# Nanobody design against an Acidianus ArnR1-like protein

The target is an ArnR1-like winged helix-turn-helix domain-containing protein from Acidianus.

Target sequence: MSERKGKLSTIKIKIITFLCVGEASFKEIKDNVNLSTDSLKFHLADLQADGIVEITKKRYHLTKEGLLLCNEYSRTNVR

Starting nanobody, numbered sequentially along the chain: EVQLVESGGGLVQTGDSLRLSCAASGSSHSINRAAWFRQAPGKQRELVARVLSDGRTSYADFAKVRFTISRDTAKQTVYLQMSSLRPEDTAVYYCAVNLKVDLYWGQGTQVTVSS

Here is the predicted structure of the unmutated complex.
Amino acid sequence: MSERKGKLSTIKIKIITFLCVGEASFKEIKDNVNLSTDSLKFHLADLQADGIVEITKKRYHLTKEGLLLCNEYSRTNVR
Amino acid sequence: EVQLVESGGGLVQTGDSLRLSCAASGSSHSINRAAWFRQAPGKQRELVARVLSDGRTSYADFAKVRFTISRDTAKQTVYLQMSSLRPEDTAVYYCAVNLKVDLYWGQGTQVTVSS
């Protein structure tokens, strides 16, 4: 069982909120979040290590833990 | 000044149908991806259905047979057709859309299904 603590960066929040609706390929995320390839690779790897994001057949999707973060941010009624 | 307006909720009886709508305004971007979520009293918000950029859809197990999500990009509107409604479908239903990368939530529409 992995537990994520600490503050999420603005970039990671954008990636998570984009994935709240559904899975996306690396290219779809890159095109919408407007990051360099290396930066996106780094943030996605970090999110995977934290158990927030998984990859299946080259598409990234939120884990159950990741989906809870979507609900968390929606409660602030911001964005 | 993006706005999402949800409509179509209400009080219905077991077995009835409802069609929920979620219309987006105030953005130059089309609805890219969309989903419906619901939250019943005392429960966490859960996914009901989603439609992706390429038109693919997926559904939660409880929704697979009874609910259909669709999108009309010309009208900037997402729909959820619900049939064979049951009391356990009682919840506030929220639409969520991506306009480009940004996630926007509606304020929710109440669906109440009486026995």

All structures and binding effects here are computed, and only experiments could confirm them.

## CDR2 and the target surface around E23

The mutant S53T ranks higher than the starting nanobody and becomes the working design. In CDR2, S53 only grazes target E28, and T53 only grazes target F18, so its own contacts do not explain the gain. Elsewhere in the binder, the V101 backbone gains a hydrogen bond to target T17, and D102 forms a salt bridge with target R75. Binder A35 and N98 stop packing on target V21, and W105 leaves target S74. The added methyl group may act indirectly, by changing how the nanobody settles.

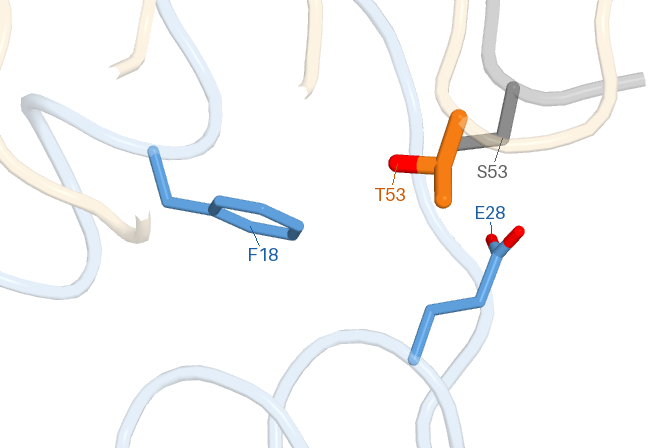
S53T beside target F18 and E28, with the old side chain in gray, the new one in orange and target residues in blue. Each close-up shows one of several predicted models, with close polar atoms joined by dashes; the description keeps to bonds found in a majority of the models.

Predicted affinity is lower for R50Y/K100W, so neither mutation is kept. R50 in CDR2 packs on target V21 and G22 and hydrogen-bonds to the V21 backbone. Y50 retains the packing but bonds to target E23 instead. In CDR3, both K100 and W100 make only glancing contact. Despite new framework contacts, the binder loses the salt bridge from R56 to target E23 and the hydrogen bond from R33 to the target F18 backbone. These losses may explain the drop, which cannot be assigned to either mutation.

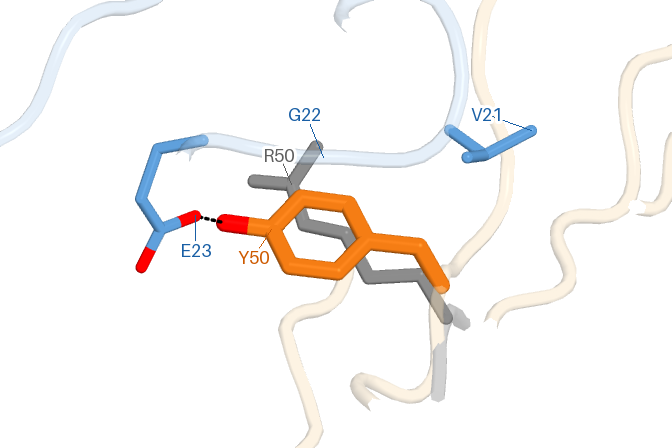
R50Y with target V21, G22 and E23.

R56S also ranks lower and is set aside. R56 in CDR2 forms a salt bridge with target E23 while lying near the like-charged target R59. The short, neutral serine has no stable contact with the target. Although binder N98 regains its packing on target V21, the result suggests that the salt bridge is worth more than relief from the nearby positive charge.

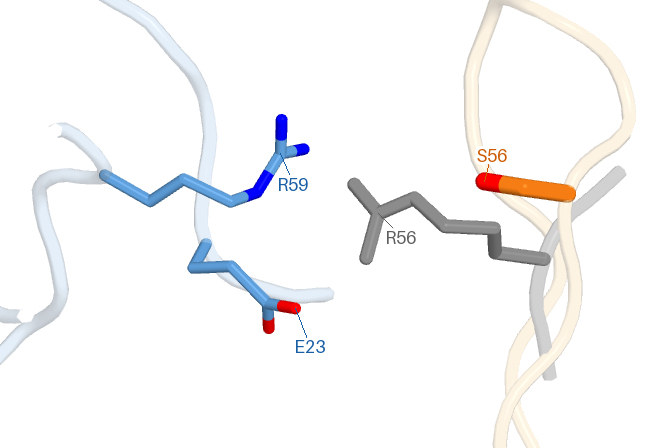
R56S with target E23 and R59.

## The surface around target F18 and V21

With A35I, predicted affinity is about the same, and the working design keeps alanine. A35 in CDR1 just reaches target V21, whereas the larger isoleucine packs against it. There is apparently room for a bigger hydrophobic side chain, but filling it brings no clear benefit.

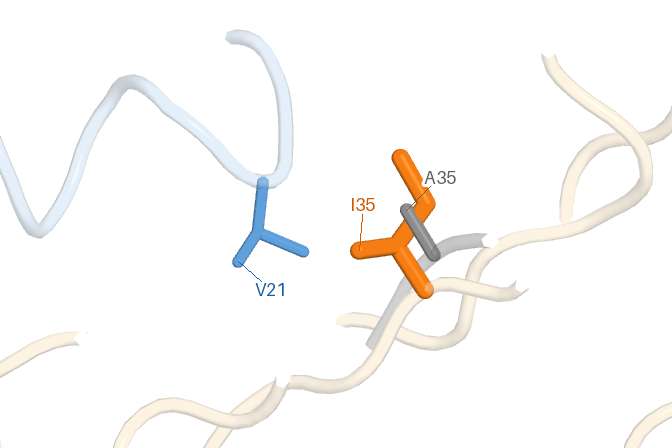
A35I next to target V21.

L52T ranks far lower and is discarded. L52 in CDR2 makes only light contact with target V21, G22 and E23, yet with threonine the complex has no reliable predicted arrangement. Such light contacts do not explain so large an effect. Leucine may offer a nonpolar shape that the shorter, more polar threonine cannot supply.

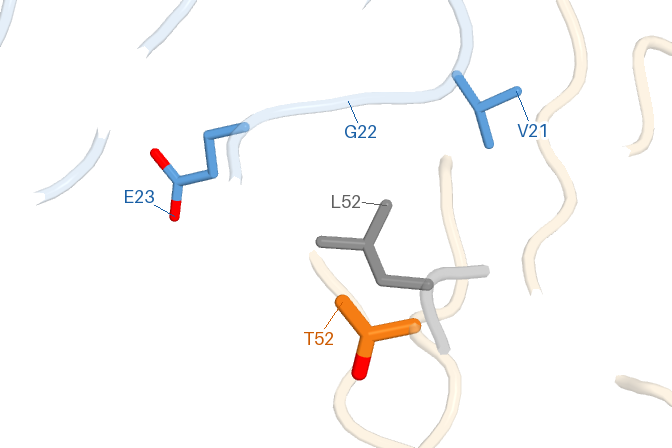
L52T with target V21, G22 and E23.

R33W leaves the ranking essentially unchanged and is not adopted. R33 in CDR1 hydrogen-bonds to the backbone of target F18, G22 and E23, and packs on F18 and V21. Tryptophan gives up those bonds and lies against target T17, F18, V21 and N32. The nanobody shifts, bringing its A35 and F37 onto target V21 and letting its R50 bond to the target E23 backbone. Aromatic packing and the new fit seem to compensate for what arginine provided.

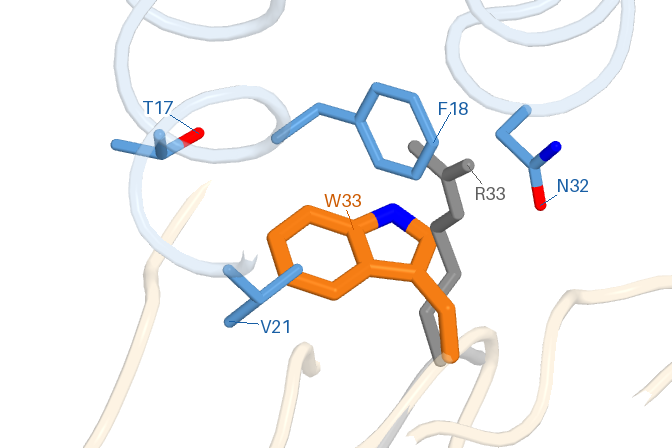
R33W with target T17, F18, V21 and N32, with the old binder laid onto the new pose.

For V51I/A96F, predicted affinity is far lower, and the pair is dropped. V51 in CDR2 and A96 at the base of CDR3 each brush target V21, and the mutant cannot be placed on the target with confidence. Both mutations add bulk, which might crowd the interface or the nanobody's own structure, but their effects cannot be separated.

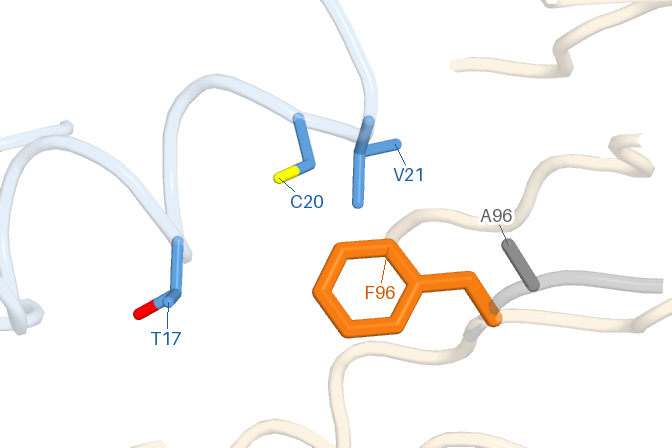
A96F near target T17, C20 and V21.

A34T ranks level with the working design, which stays as it is. Alanine and threonine at this CDR1 position both make marginal contact with target V21. The extra methyl and hydroxyl groups appear to be tolerated without finding anything useful to do.

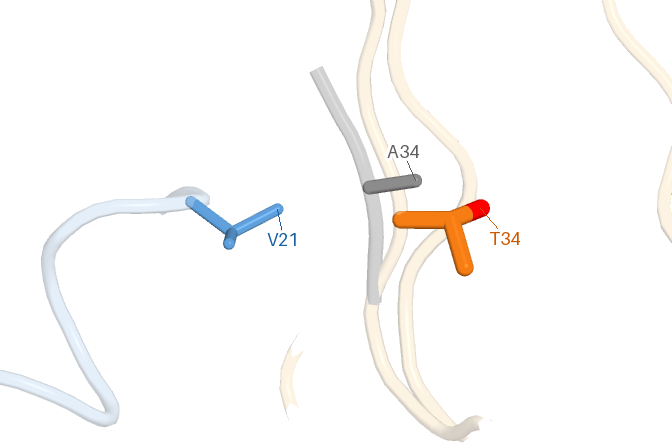
A34T next to target V21.

The double mutant R33K/L52N ranks far lower and is not carried forward. No dependable binding arrangement emerges. Lysine keeps the charge of R33 but lacks the guanidinium group that can bond to several target backbone atoms at once, while asparagine puts a polar amide in place of L52. Either could be responsible, though L52T already suggests that position 52 is sensitive.

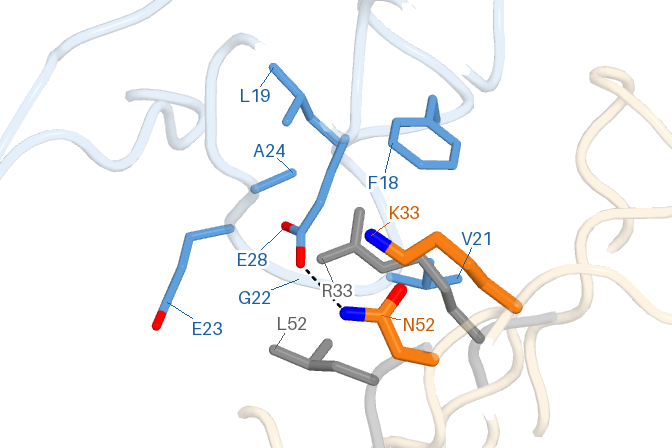
R33K/L52N with target F18, L19, V21, G22, E23, A24 and E28.

Predicted affinity is likewise far lower with R33S/L103K, which is discarded. L103 in CDR3 packs on target T17, C20, C70 and S74, and its backbone bonds to that of target R75. The mutant has no convincing placement on the target. Lysine would bring a charge onto this uncharged patch, and serine is probably too short to replace R33 against target F18 and V21. The blame cannot be divided between them.

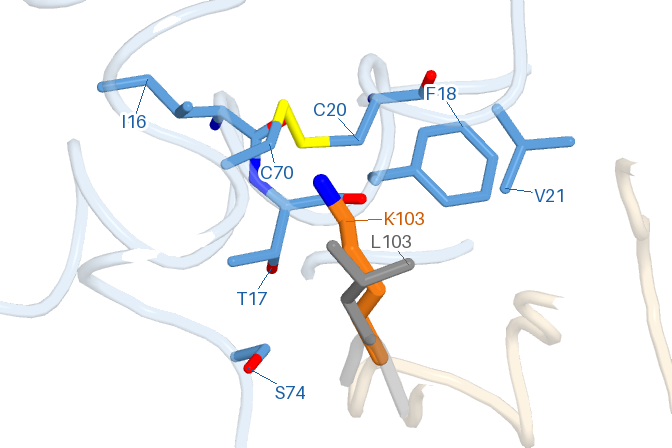
L103K with target I16, T17, F18, C20, V21, C70 and S74, with the mutant laid onto the earlier design's pose.

## The CDR loops along the target helices

V101D ranks far lower, so valine stays. V101 in CDR3 packs on target K14, F18, N32 and V33, with a backbone hydrogen bond to target T17. With aspartate, the predicted docking becomes unreliable. A carboxylate might seem a good partner for K14, but the likely cost of burying it beside F18 and V33 argues for a nonpolar side chain.

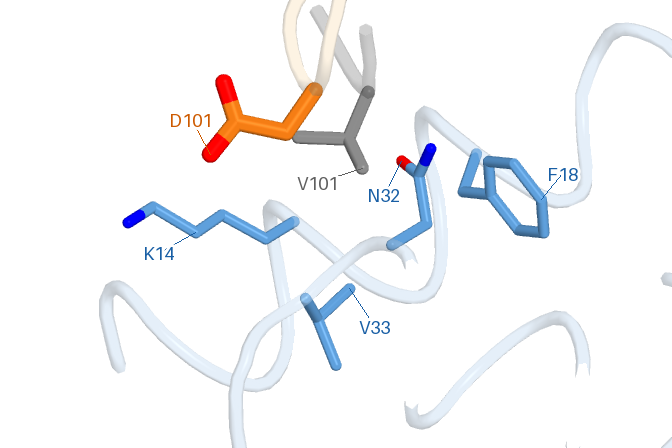
V101D with target K14, F18, N32 and V33.

Predicted affinity is higher with R33Y, which joins S53T in the working design. Tyrosine preserves the packing on target F18 and V21 and the hydrogen bond to the F18 backbone, while giving up arginine's bonds to target G22 and E23. The nanobody shifts: its A35 and F37 pack on target V21, and its R50 bonds to the target G22 backbone. Tyrosine may do better than tryptophan because it combines aromatic packing with a bond to F18 that W33 lacks.

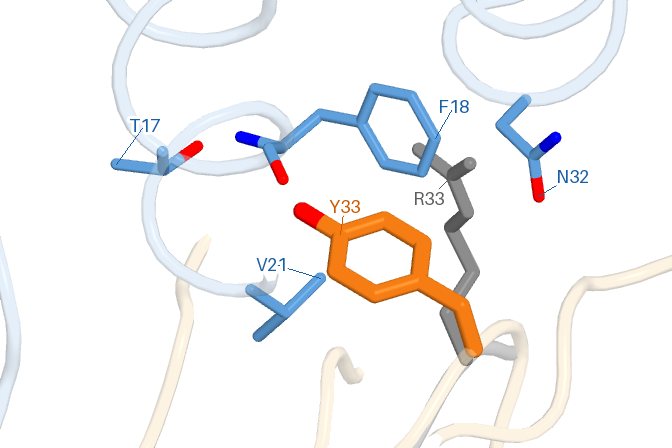
R33Y with target T17, F18, V21 and N32, with the old binder laid onto the new pose.

L103T ranks lower than this new working design and is set aside. L103 now packs on target T17, C20 and V21 and still has its backbone bond to target R75, whereas the smaller threonine scarcely reaches T17. Binder Y33 also loses its bond to target F18, and V101 leaves target K14. A new salt bridge from binder R56 to target E28 and packing of W105 on target S74 apparently do not make up the loss.

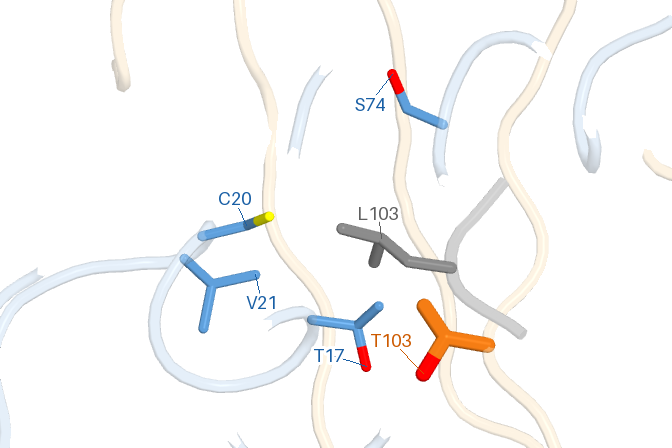
L103T with target T17, C20, V21 and S74.

The reversion T53S has about the same predicted affinity, and T53 is retained. In the present arrangement, either residue hydrogen-bonds to target N32 through both backbone and side chain. The methyl group that helped in the starting nanobody seems to matter little once Y33 is in place.

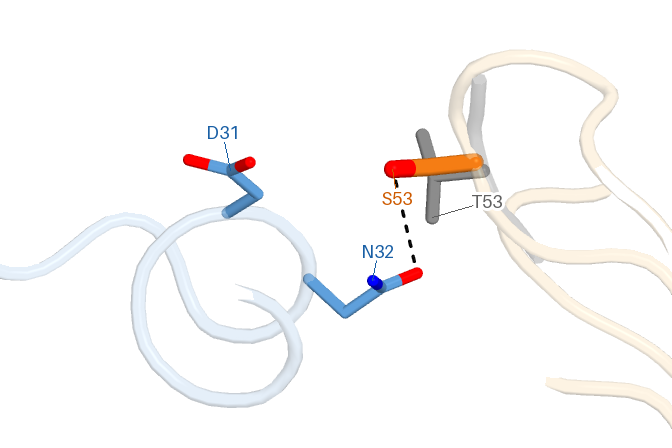
T53S with target D31 and N32.

Y104Q ranks far lower and is dropped. Y104 in CDR3 packs on target R75, and glutamine leaves the complex without a trustworthy predicted structure. An aromatic ring offers arginine a broad, flat surface that a flexible amide does not. The ring might also support the shape of CDR3.

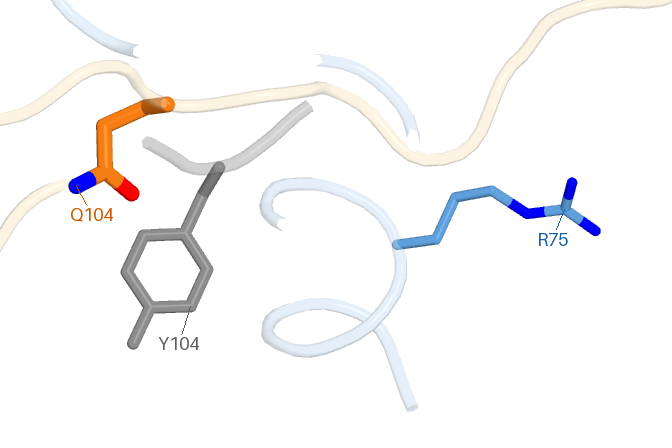
Y104Q next to target R75.

With L52H, predicted affinity is far lower, and leucine remains. L52 now packs on target F18, E28 and N32, while the histidine mutant finds no well-defined position on the target. Together with the threonine and asparagine mutants, this suggests that the site prefers an aliphatic side chain to a polar one.

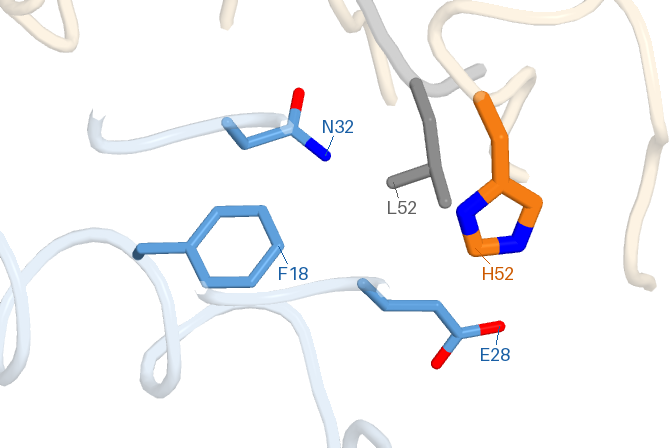
L52H with target F18, E28 and N32.

V101I/L103T ranks higher and becomes the working design. The mutated residues themselves touch less: I101 only skims target K14, on which V101 packed, and T103 packs on target T17 alone. Binder Y33 loses its bond to target F18, and D102 and Y104 leave target R75. The gains lie in the framework, where R45 hydrogen-bonds to target N71 and S74, and L47 packs on target V21. Since L103T alone ranks lower on the same background, V101I makes the difference, perhaps by reseating CDR3. Whether it needs T103 is untested.

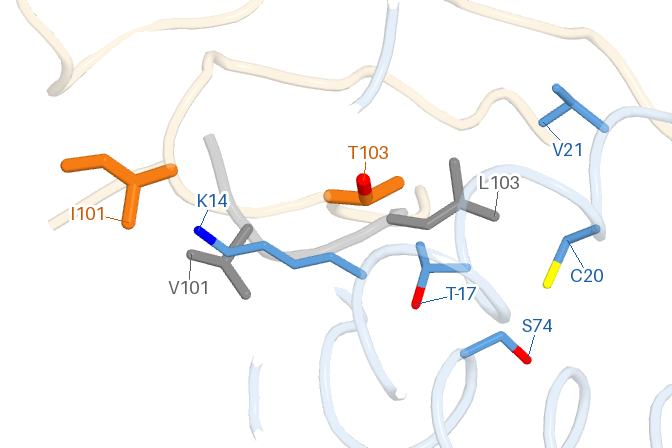
V101I/L103T with target K14, T17, C20, V21 and S74.

## What the target favors

The best design overall is R33Y/S53T/V101I/L103T. It ranks far higher than the start, and its predicted interface is moderately confident.

Final sequence: EVQLVESGGGLVQTGDSLRLSCAASGSSHSINYAAWFRQAPGKQRELVARVLTDGRTSYADFAKVRFTISRDTAKQTVYLQMSSLRPEDTAVYYCAVNLKIDTYWGQGTQVTVSS

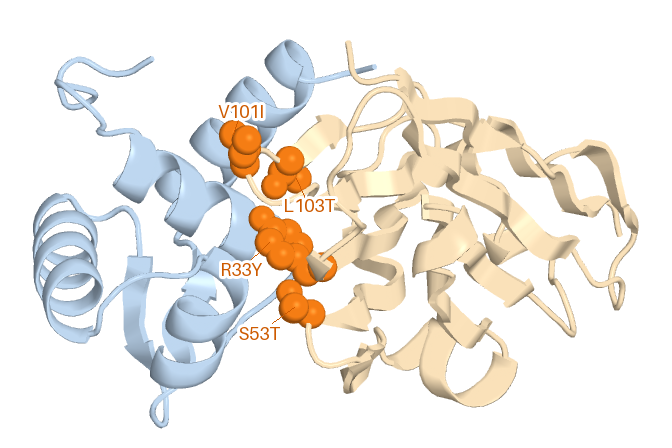
The whole final complex, with the target in pale blue, the binder in pale orange and side chains that differ from the start as orange spheres.

The predictions favor covering target F18 and V21 with aromatic and aliphatic side chains. Tyrosine is the best residue tried at binder position 33, and leucine at 52. Binder A35, F37 and L47 also pack on target V21. The framework extends the interface, with R45 bonding to target N71 and S74, and W105 lying on target T17 and C20 and pairing with the backbone near the target's C-terminus.

Around this patch, the models favor arginine at binder position 56 for a salt bridge to target E23 or E28, and a small hydroxyl side chain at 53 for target N32. They retain R50 against the backbone of target V21 to E23. In CDR3 they favor a branched hydrophobic residue at 101 and tyrosine at 104, which ends up on target R79. Threonine at 103 is favored only alongside I101.

The predictions argue against polar replacements at binder position 52, aspartate at 101, glutamine at 104 and serine at 56. The pairs R50Y/K100W, V51I/A96F, R33K/L52N and R33S/L103K are also disfavored, and the larger side chains tried at 34 and 35 bring no predicted gain.